# Reading a Nanobody Interface, One Mutation at a Time: Thioesterase Domain-Containing Protein

The target is a thioesterase domain-containing protein from Pseudomonadota.

Target sequence: MKADERHLNPLGGVHGGFAATVLDSVTGCAVHSMLEAGVGYGTIDLNIKMCRPIPQNVELLATGNVINLSKNLGISEGKIVDENGKIYAYASATCMIIRK

Starting nanobody sequence: EVQLLESGGGLVQAGDSLRLSCAASGRTSSIFMMGWFRQAPGKEREFVAAIIWSTGSTYYADSVKGRFTISRDNAKNTVYLQMNSLKPEDTAIYYCAAMRASPTMRLRSPDSYDYWGQGTQVTVSS

Every structure and every binding outcome below comes from computation, not from a laboratory measurement; residues are numbered sequentially along each chain.

## 1. Mutant Y59E

Problem: The reference is the starting nanobody, and residue 59 lies in CDR2. Predict the consequence of Y59E for target engagement.

Solution: Probably stronger engagement; Y59E is predicted to bind better than the reference. In the reference, binder Y59 lies against F18, Q56 and L60 of the target. E59 keeps only the F18 contact. The gain appears next door, in CDR3: binder R108 now hydrogen-bonds to the backbone of target P55 and V58 as well as Q56, and rests on the Q56 side chain, while giving up its packing against V58 and E59 of the target. Perhaps the smaller glutamate leaves the long arginine more room. Y59E is carried forward into the new reference.

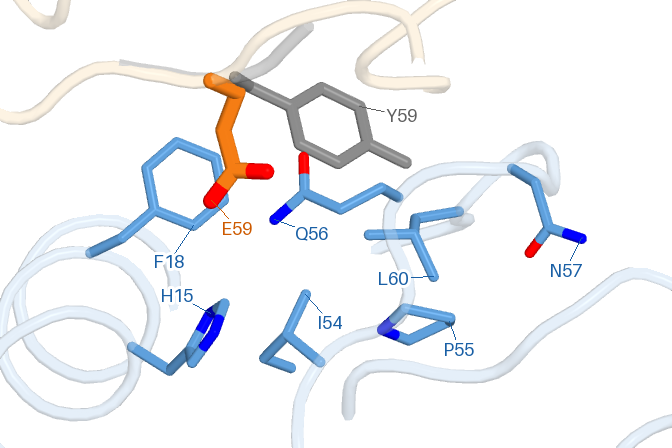
Close-up of Y59E with the old side chain in gray, the new one in orange and the target's residues, including F18, Q56 and L60, in blue. Each close-up shows one of several predicted models, with close polar atoms joined by dashes; the text goes by what most predictions agree on, which may be fewer bonds.

## 2. Mutant S57P

Problem: Residue 57 is also in CDR2, and in the reference S57 sits against target F18. What verdict would you give S57P for binding the target?

Solution: Neutral; predicted binding is about flat. P57 still touches F18 and adds a contact with the neighbouring G17. Both serine and proline are small, so the exchange may simply change too little to matter. The reference stays as it was, with S57.

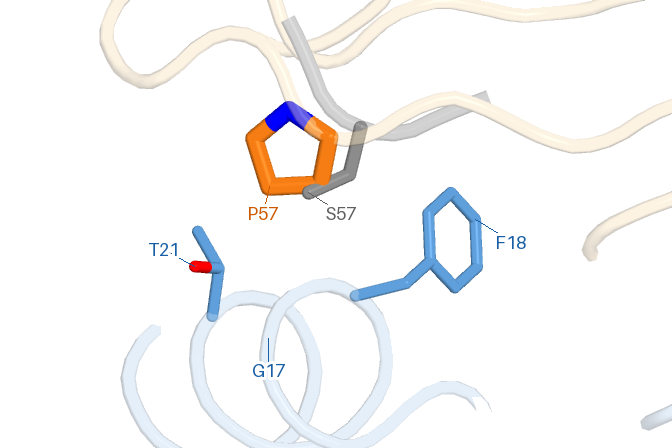
Close-up of S57P beside target residues G17, F18 and T21.

## 3. Mutant S54N, S57R

Problem: Two CDR2 mutations arrive together, S54N and S57R. Would you kindly tell me whether this variant is a gain or a loss for binding, in your view?

Solution: Seemingly a loss; the double mutant is predicted to bind less well than the reference. S54 makes only a marginal contact with target T21, and N54 makes no lasting contact at all. R57 reaches both G17 and F18, much as proline does at this position, so the contacts alone do not explain the drop. A charged arginine may be a poor companion for the aromatic F18, but the two mutations are not separated here, and neither can be blamed alone. The reference is unchanged.

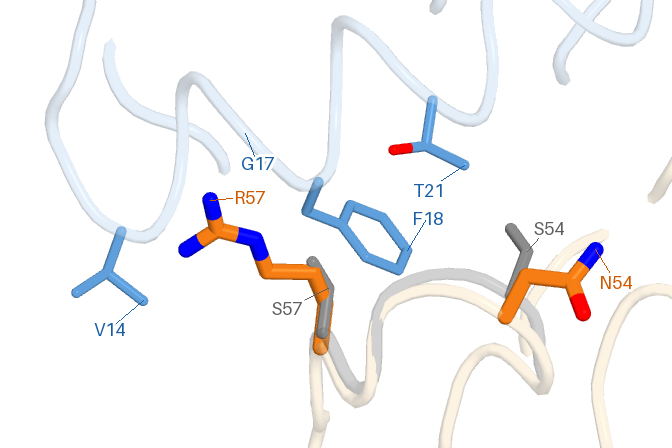
Close-up of S57R and S54N near target residues V14, G17, F18 and T21.

## 4. Mutant F32R

Problem: F32 belongs to CDR1. I hope you don't mind my asking, but does F32R reduce how well the binder holds onto the target?

Solution: Yes, the predicted hold is greatly reduced. In the reference, F32 nestles against T21, V22 and S25 on a target helix. With R32, the model no longer settles on a binding arrangement it can trust, so no replacement contacts can be described. The likely reason is that a charged side chain cannot stand in for a nonpolar aromatic one against this helix. The reference keeps F32.

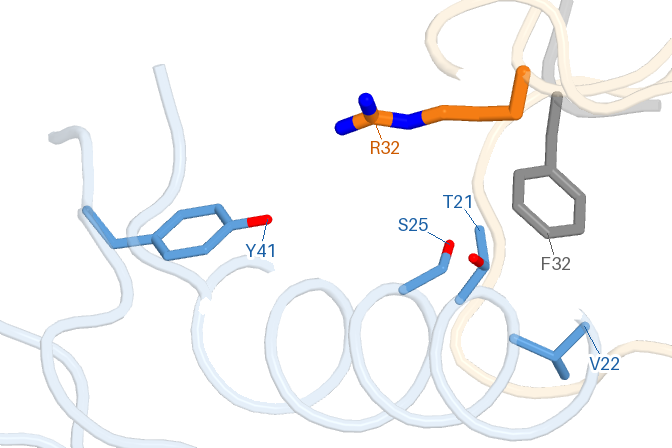
Close-up of F32R near target residues T21, V22, S25 and Y41.

## 5. Mutant M105N

Problem: M105 is in CDR3, where its backbone hydrogen-bonds to the backbone of target A62. Can the M105N variant out-bind the running best?

Solution: No, it is predicted to fall far short. The modelled complex loses its definition, and no dependable contacts remain to report for N105. The A62 bond is made by the backbone, which asparagine also has, so the reference contacts do not account for the collapse. One possibility is that this spot tolerates a nonpolar side chain better than a polar one. M105 stays in the reference.

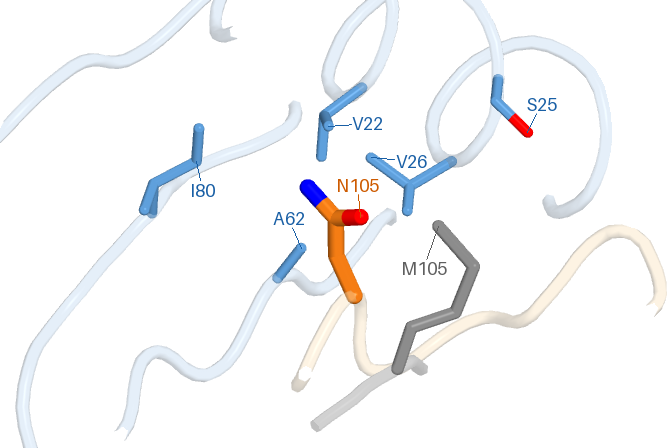
Close-up of M105N, with the variant laid onto the earlier design's pose, near target residues V22, S25, V26, A62 and I80.

## 6. Mutant T55S

Problem: T55, in CDR2, rests on target T21. When you have a moment, I would like to know how the T55S variant compares with the running best in its affinity for the target.

Solution: It matches the reference closely, as far as the prediction can tell. Serine is threonine without a methyl group, and the contact with T21 thins to almost nothing. Elsewhere, binder D62 gains a hydrogen bond to target N57. The two changes may offset each other, though that is only a guess. The reference keeps T55.

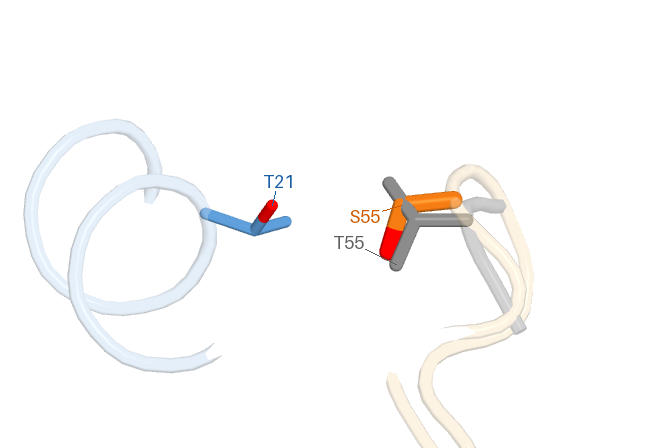
Close-up of T55S beside target residue T21.

## 7. Mutant T104I, L107G

Problem: Both mutations, T104I and L107G, fall in CDR3. Predict their joint consequence for target engagement.

Solution: Probably much weaker engagement. In the reference, T104 only grazes L61, A62 and T63 of the target. L107 does far more: its side chain sits among F18, V22, L60 and A62, and its backbone bonds to target E59 and L60. In the mutant, the model finds no trustworthy placement for either residue. Glycine has no side chain to fill the space leucine occupied, which probably hurts, but T104I changed at the same time and its share is unknown. The reference is unchanged.

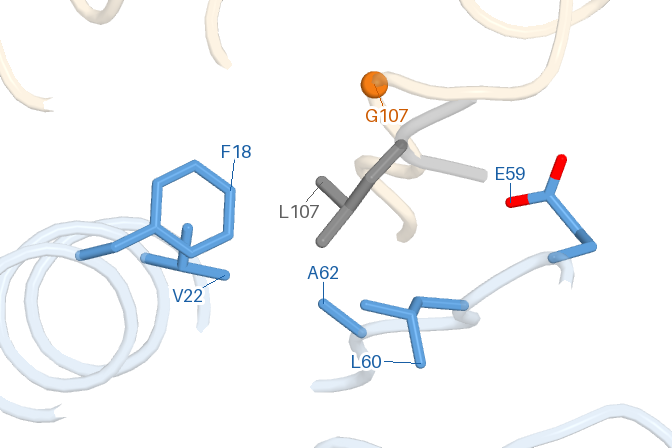
Close-up of L107G, with the variant laid onto the earlier design's pose, near target residues F18, V22, E59, L60 and A62.

## 8. Mutant M105F, S109R

Problem: Two CDR3 positions change together, M105F and S109R. What verdict would you give this pair for binding the target?

Solution: Unfavourable; predicted binding goes down. F105 keeps the backbone bond to target A62 and gains contacts with V22, V26 and A62. R109 lies against target E59, but the backbone bond that S109 made to that residue is gone. Binder D62 picks up a hydrogen bond to N57, while L107 loses its contacts with V22 and L60, including its backbone bond to L60. The larger side chains may disturb L107, though this mutant cannot say which one is responsible. The reference keeps M105 and S109.

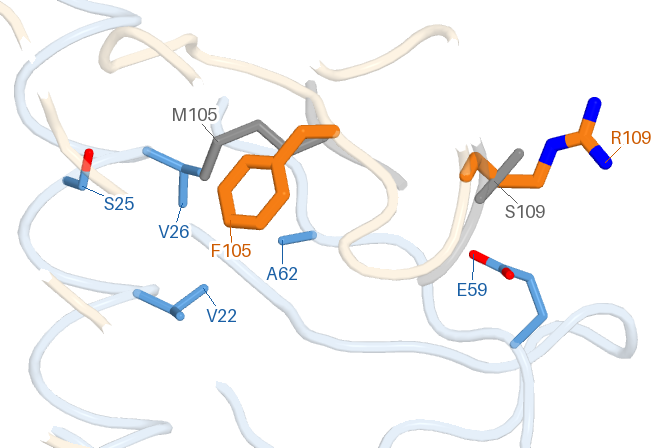
Close-up of M105F and S109R near target residues V22, S25, V26, E59 and A62.

## 9. Mutant M105L

Problem: Position 105 is tested alone again, this time with leucine. Would you kindly tell me whether the M105L variant is a gain or a loss for binding, in your view?

Solution: Seemingly neither; the prediction calls it a wash. L105 keeps the backbone bond to target A62 and adds a contact with V26, and the backbone of binder D62 now bonds to target N57. Methionine and leucine are both nonpolar and similar in size, which fits the even result and contrasts with the polar asparagine of M105N. The reference keeps M105.

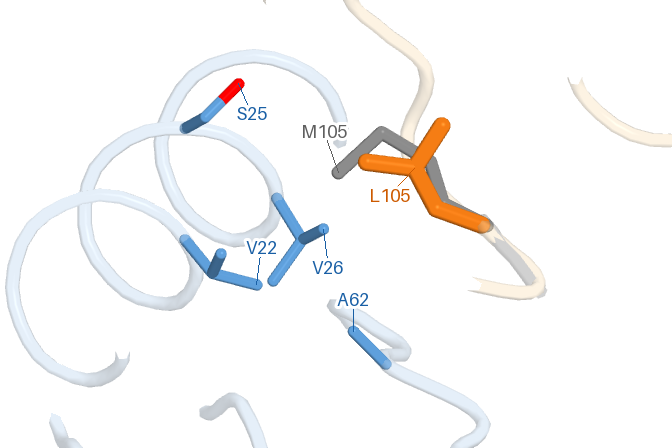
Close-up of M105L near target residues V22, S25, V26 and A62.

## 10. Mutant S109R

Problem: Here S109R is examined without any partner. I hope you don't mind my asking, but does it reduce how well the binder holds onto the target?

Solution: Yes, the predicted hold is reduced. R109 rests against target E59, and binder E59 gains a hydrogen bond to target H15. What disappears is the backbone bond from residue 109 to target E59. Opposite charges at R109 and target E59 might have been expected to help, yet they do not appear to make up for that loss. This also shows that S109R is unfavourable by itself, without clearing M105F in the earlier pair. The reference keeps S109.

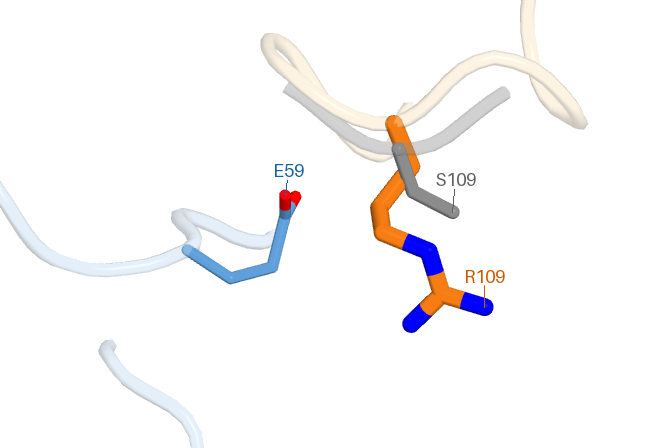
Close-up of S109R beside target residue E59.

## 11. Mutant T55N, S57I

Problem: Two CDR2 positions change at once, T55N and S57I. Can this variant out-bind the running best?

Solution: Yes, it is predicted to do so. Where T55 rested on target T21, N55 forms a hydrogen bond to it. Where S57 touched F18, I57 covers both G17 and F18. A polar group facing threonine and a larger nonpolar one facing phenylalanine are both sensible matches, but the mutations were made together, so the credit cannot be divided. Both are carried forward, and the reference now holds Y59E, T55N and S57I.

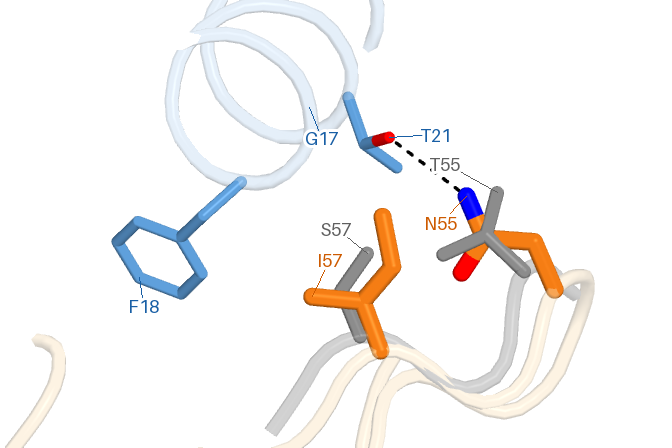
Close-up of S57I and T55N near target residues G17, F18 and T21.

## 12. Mutant R108L

Problem: R108 is the CDR3 arginine that reaches the target's 55 to 59 loop. When you have a moment, I would like to know how the R108L variant compares with the running best in its affinity for the target.

Solution: It is predicted to fall far short of the reference. R108 hydrogen-bonds through its side chain to the backbone of P55, Q56 and V58, packs against Q56 and L60, and uses its own backbone to bond to target E59. L108 retains none of this and merely rests on N57. Leucine's side chain cannot form hydrogen bonds, which probably explains much of the loss. R108 stays.

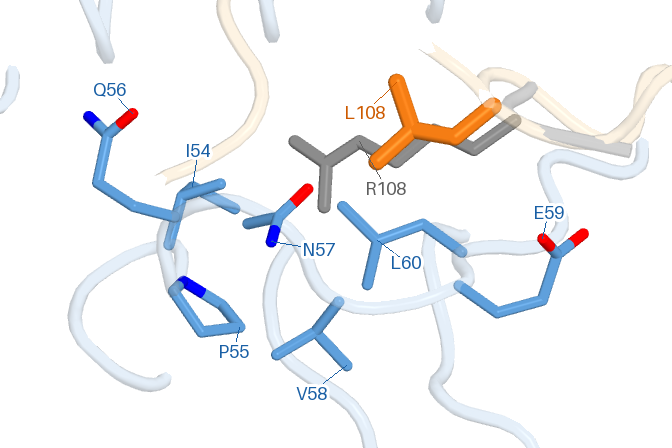
Close-up of R108L near target residues I54, P55, Q56, N57, V58, E59 and L60.

## 13. Mutant L107E, R108Y

Problem: Neighbouring CDR3 residues change together, L107E and R108Y. Predict the consequence for target engagement.

Solution: Probably much weaker engagement. The reference has L107 against F18, V22 and L60, with backbone bonds to target E59 and L60, and R108 bonded along the loop. In the mutant, neither residue has a modelled position worth trusting. Placing a negative charge where a nonpolar side chain met nonpolar neighbours is a likely problem, but R108Y may contribute too. The reference is unchanged.

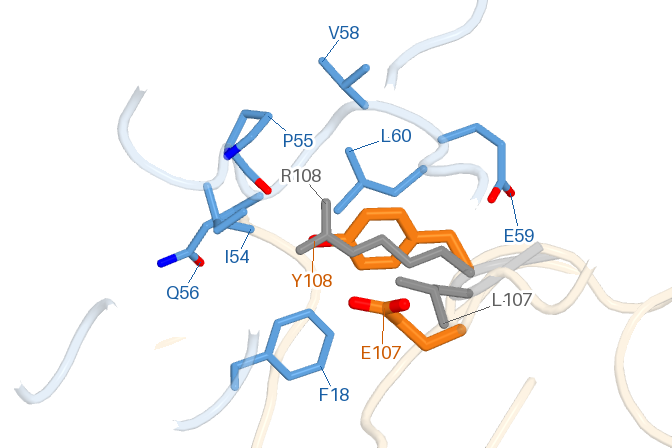
Close-up of R108Y and L107E, with the variant laid onto the earlier design's pose, near target residues F18, I54, P55, Q56, V58, E59 and L60.

## 14. Mutant I52L

Problem: I52, in CDR2, sits against F18 and T21 of the target. What verdict would you give I52L for binding the target?

Solution: Neutral; predicted binding is roughly flat. L52 keeps both contacts, and binder L107 gains one with target A62. Isoleucine and leucine are nonpolar side chains of the same size, so a near tie is unsurprising. The reference keeps I52.

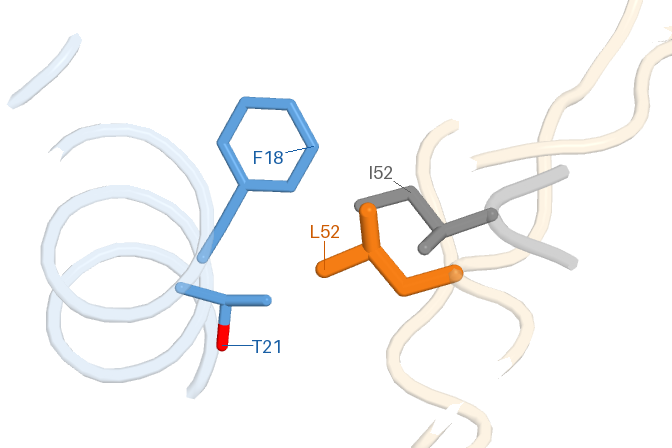
Close-up of I52L beside target residues F18 and T21.

## 15. Mutant P103L, R108Y

Problem: Two CDR3 mutations are combined, P103L and R108Y. Would you kindly tell me whether this variant is a gain or a loss for binding, in your view?

Solution: Seemingly a loss, by the prediction. L103 keeps its contact with target C29 and its backbone bond to G64, but no longer touches A30. Y108 lies against F18, Q56 and L60, yet every hydrogen bond R108 made is gone. New contacts appear between M33 and target F18, and between binder E59 and target H15, without rescuing the mutant. Losing the arginine's bonds is a plausible cause, though P103L may share it. The reference keeps P103 and R108.

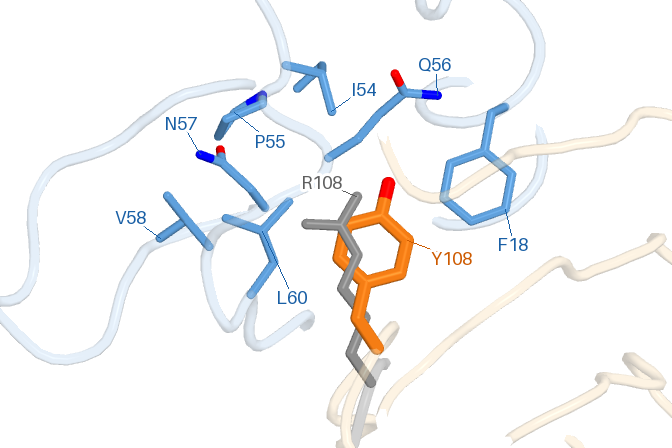
Close-up of R108Y near target residues F18, I54, P55, Q56, N57, V58 and L60.

## 16. Mutant R108D

Problem: Position 108 is now changed alone to a negatively charged residue. I hope you don't mind my asking, but does R108D reduce how well the binder holds onto the target?

Solution: Yes, the predicted hold is greatly reduced. D108 makes only a fleeting contact with target V58. L107 and S109 both lose their backbone bonds to target E59, and a new hydrogen bond from binder K65 to Q56 does not compensate. Aspartate is shorter than arginine and opposite in charge, and it may be repelled by the negative target E59. R108 stays in the reference.

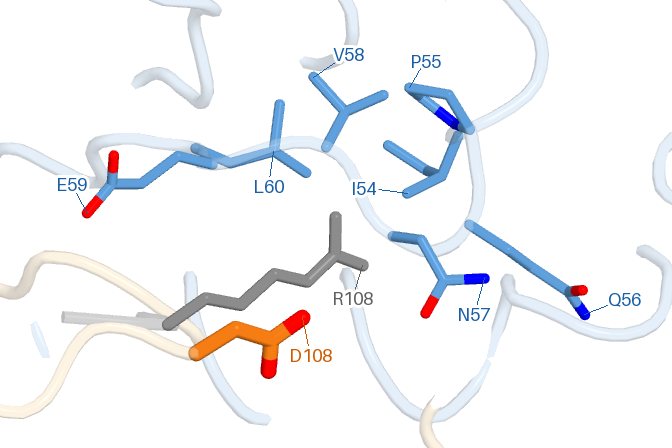
Close-up of R108D near target residues I54, P55, Q56, N57, V58, E59 and L60.

## 17. Mutant M105W, S109Y

Problem: The CDR3 positions 105 and 109 change together once more, as M105W and S109Y. Can this variant out-bind the running best?

Solution: No, it is predicted to fall far short. W105 gains contacts with V22, V26 and A62 and keeps its backbone bond to A62. Y109 rests on target E59 but loses the backbone bond to it. R108 gains contacts with N57 and E59 of the target, and K65 bonds to Q56. Against this, L107 loses F18 and V22, and binder E59 loses F18. The bulk of the new aromatics may push these neighbours away, but the two mutations cannot be told apart. The reference is unchanged.

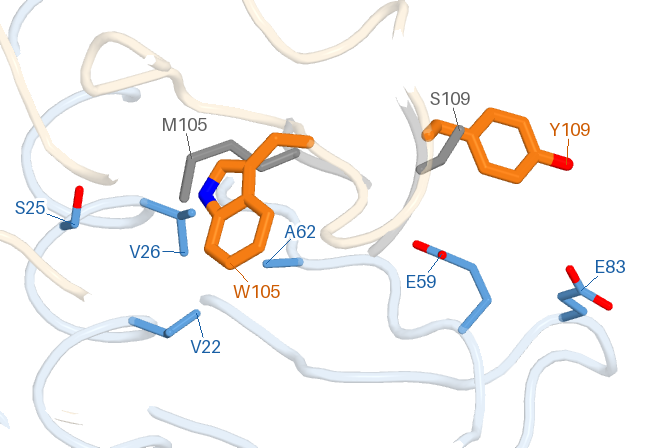
Close-up of M105W and S109Y near target residues V22, S25, V26, E59, A62 and E83.

## The best design

The best design carries Y59E, T55N and S57I, and is predicted to bind far better than the starting nanobody.

Final nanobody sequence: EVQLLESGGGLVQAGDSLRLSCAASGRTSSIFMMGWFRQAPGKEREFVAAIIWSNGITEYADSVKGRFTISRDNAKNTVYLQMNSLKPEDTAIYYCAAMRASPTMRLRSPDSYDYWGQGTQVTVSS

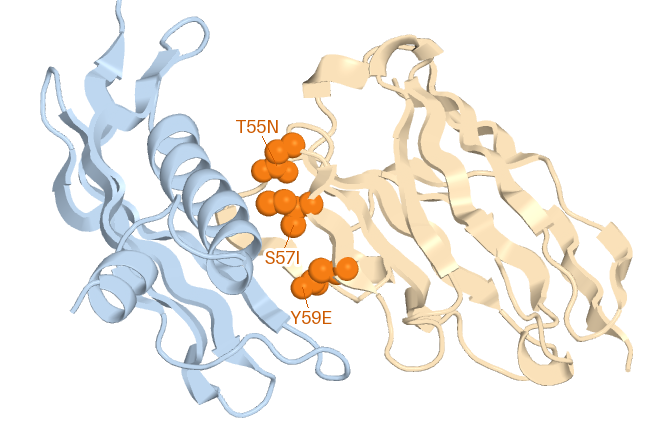
The whole final complex, with the target in pale blue, the binder in pale orange and the side chains that differ from the start as orange spheres.

## What this target wants from a binder

The predictions favor a CDR3 that runs along the target's 59 to 64 stretch, bonding backbone to backbone, with a few side chains that should be changed only with care.

Position 108 is the clearest case. It wants arginine, whose side chain bonds to the loop backbone. Leucine and aspartate each fail badly alone, and tyrosine appears only in losing pairs. Position 107 seems to want a nonpolar leucine; glycine and glutamate both accompany collapses, but always with a second mutation. Position 105 accepts methionine or leucine and not asparagine, while phenylalanine and tryptophan remain uncertain because residue 109 changed with them. At 109, serine is the safe choice: arginine loses on its own, and tyrosine was tried only alongside tryptophan. P103 fits well as it is, and leucine there is unresolved.

In CDR1, position 32 favors an aromatic phenylalanine over a charged arginine against the helix around V22. In CDR2, position 52 takes isoleucine or leucine equally well near F18. Position 59 favors glutamate over tyrosine. Asparagine at 55 and isoleucine at 57 are favored as a pair, with their separate shares unknown; serine at 55 or proline at 57 made little difference in the earlier reference.

Above all, avoid trading an established hydrogen bond for mere surface contact. Several mutants here gain new contacts and are still predicted to bind less well.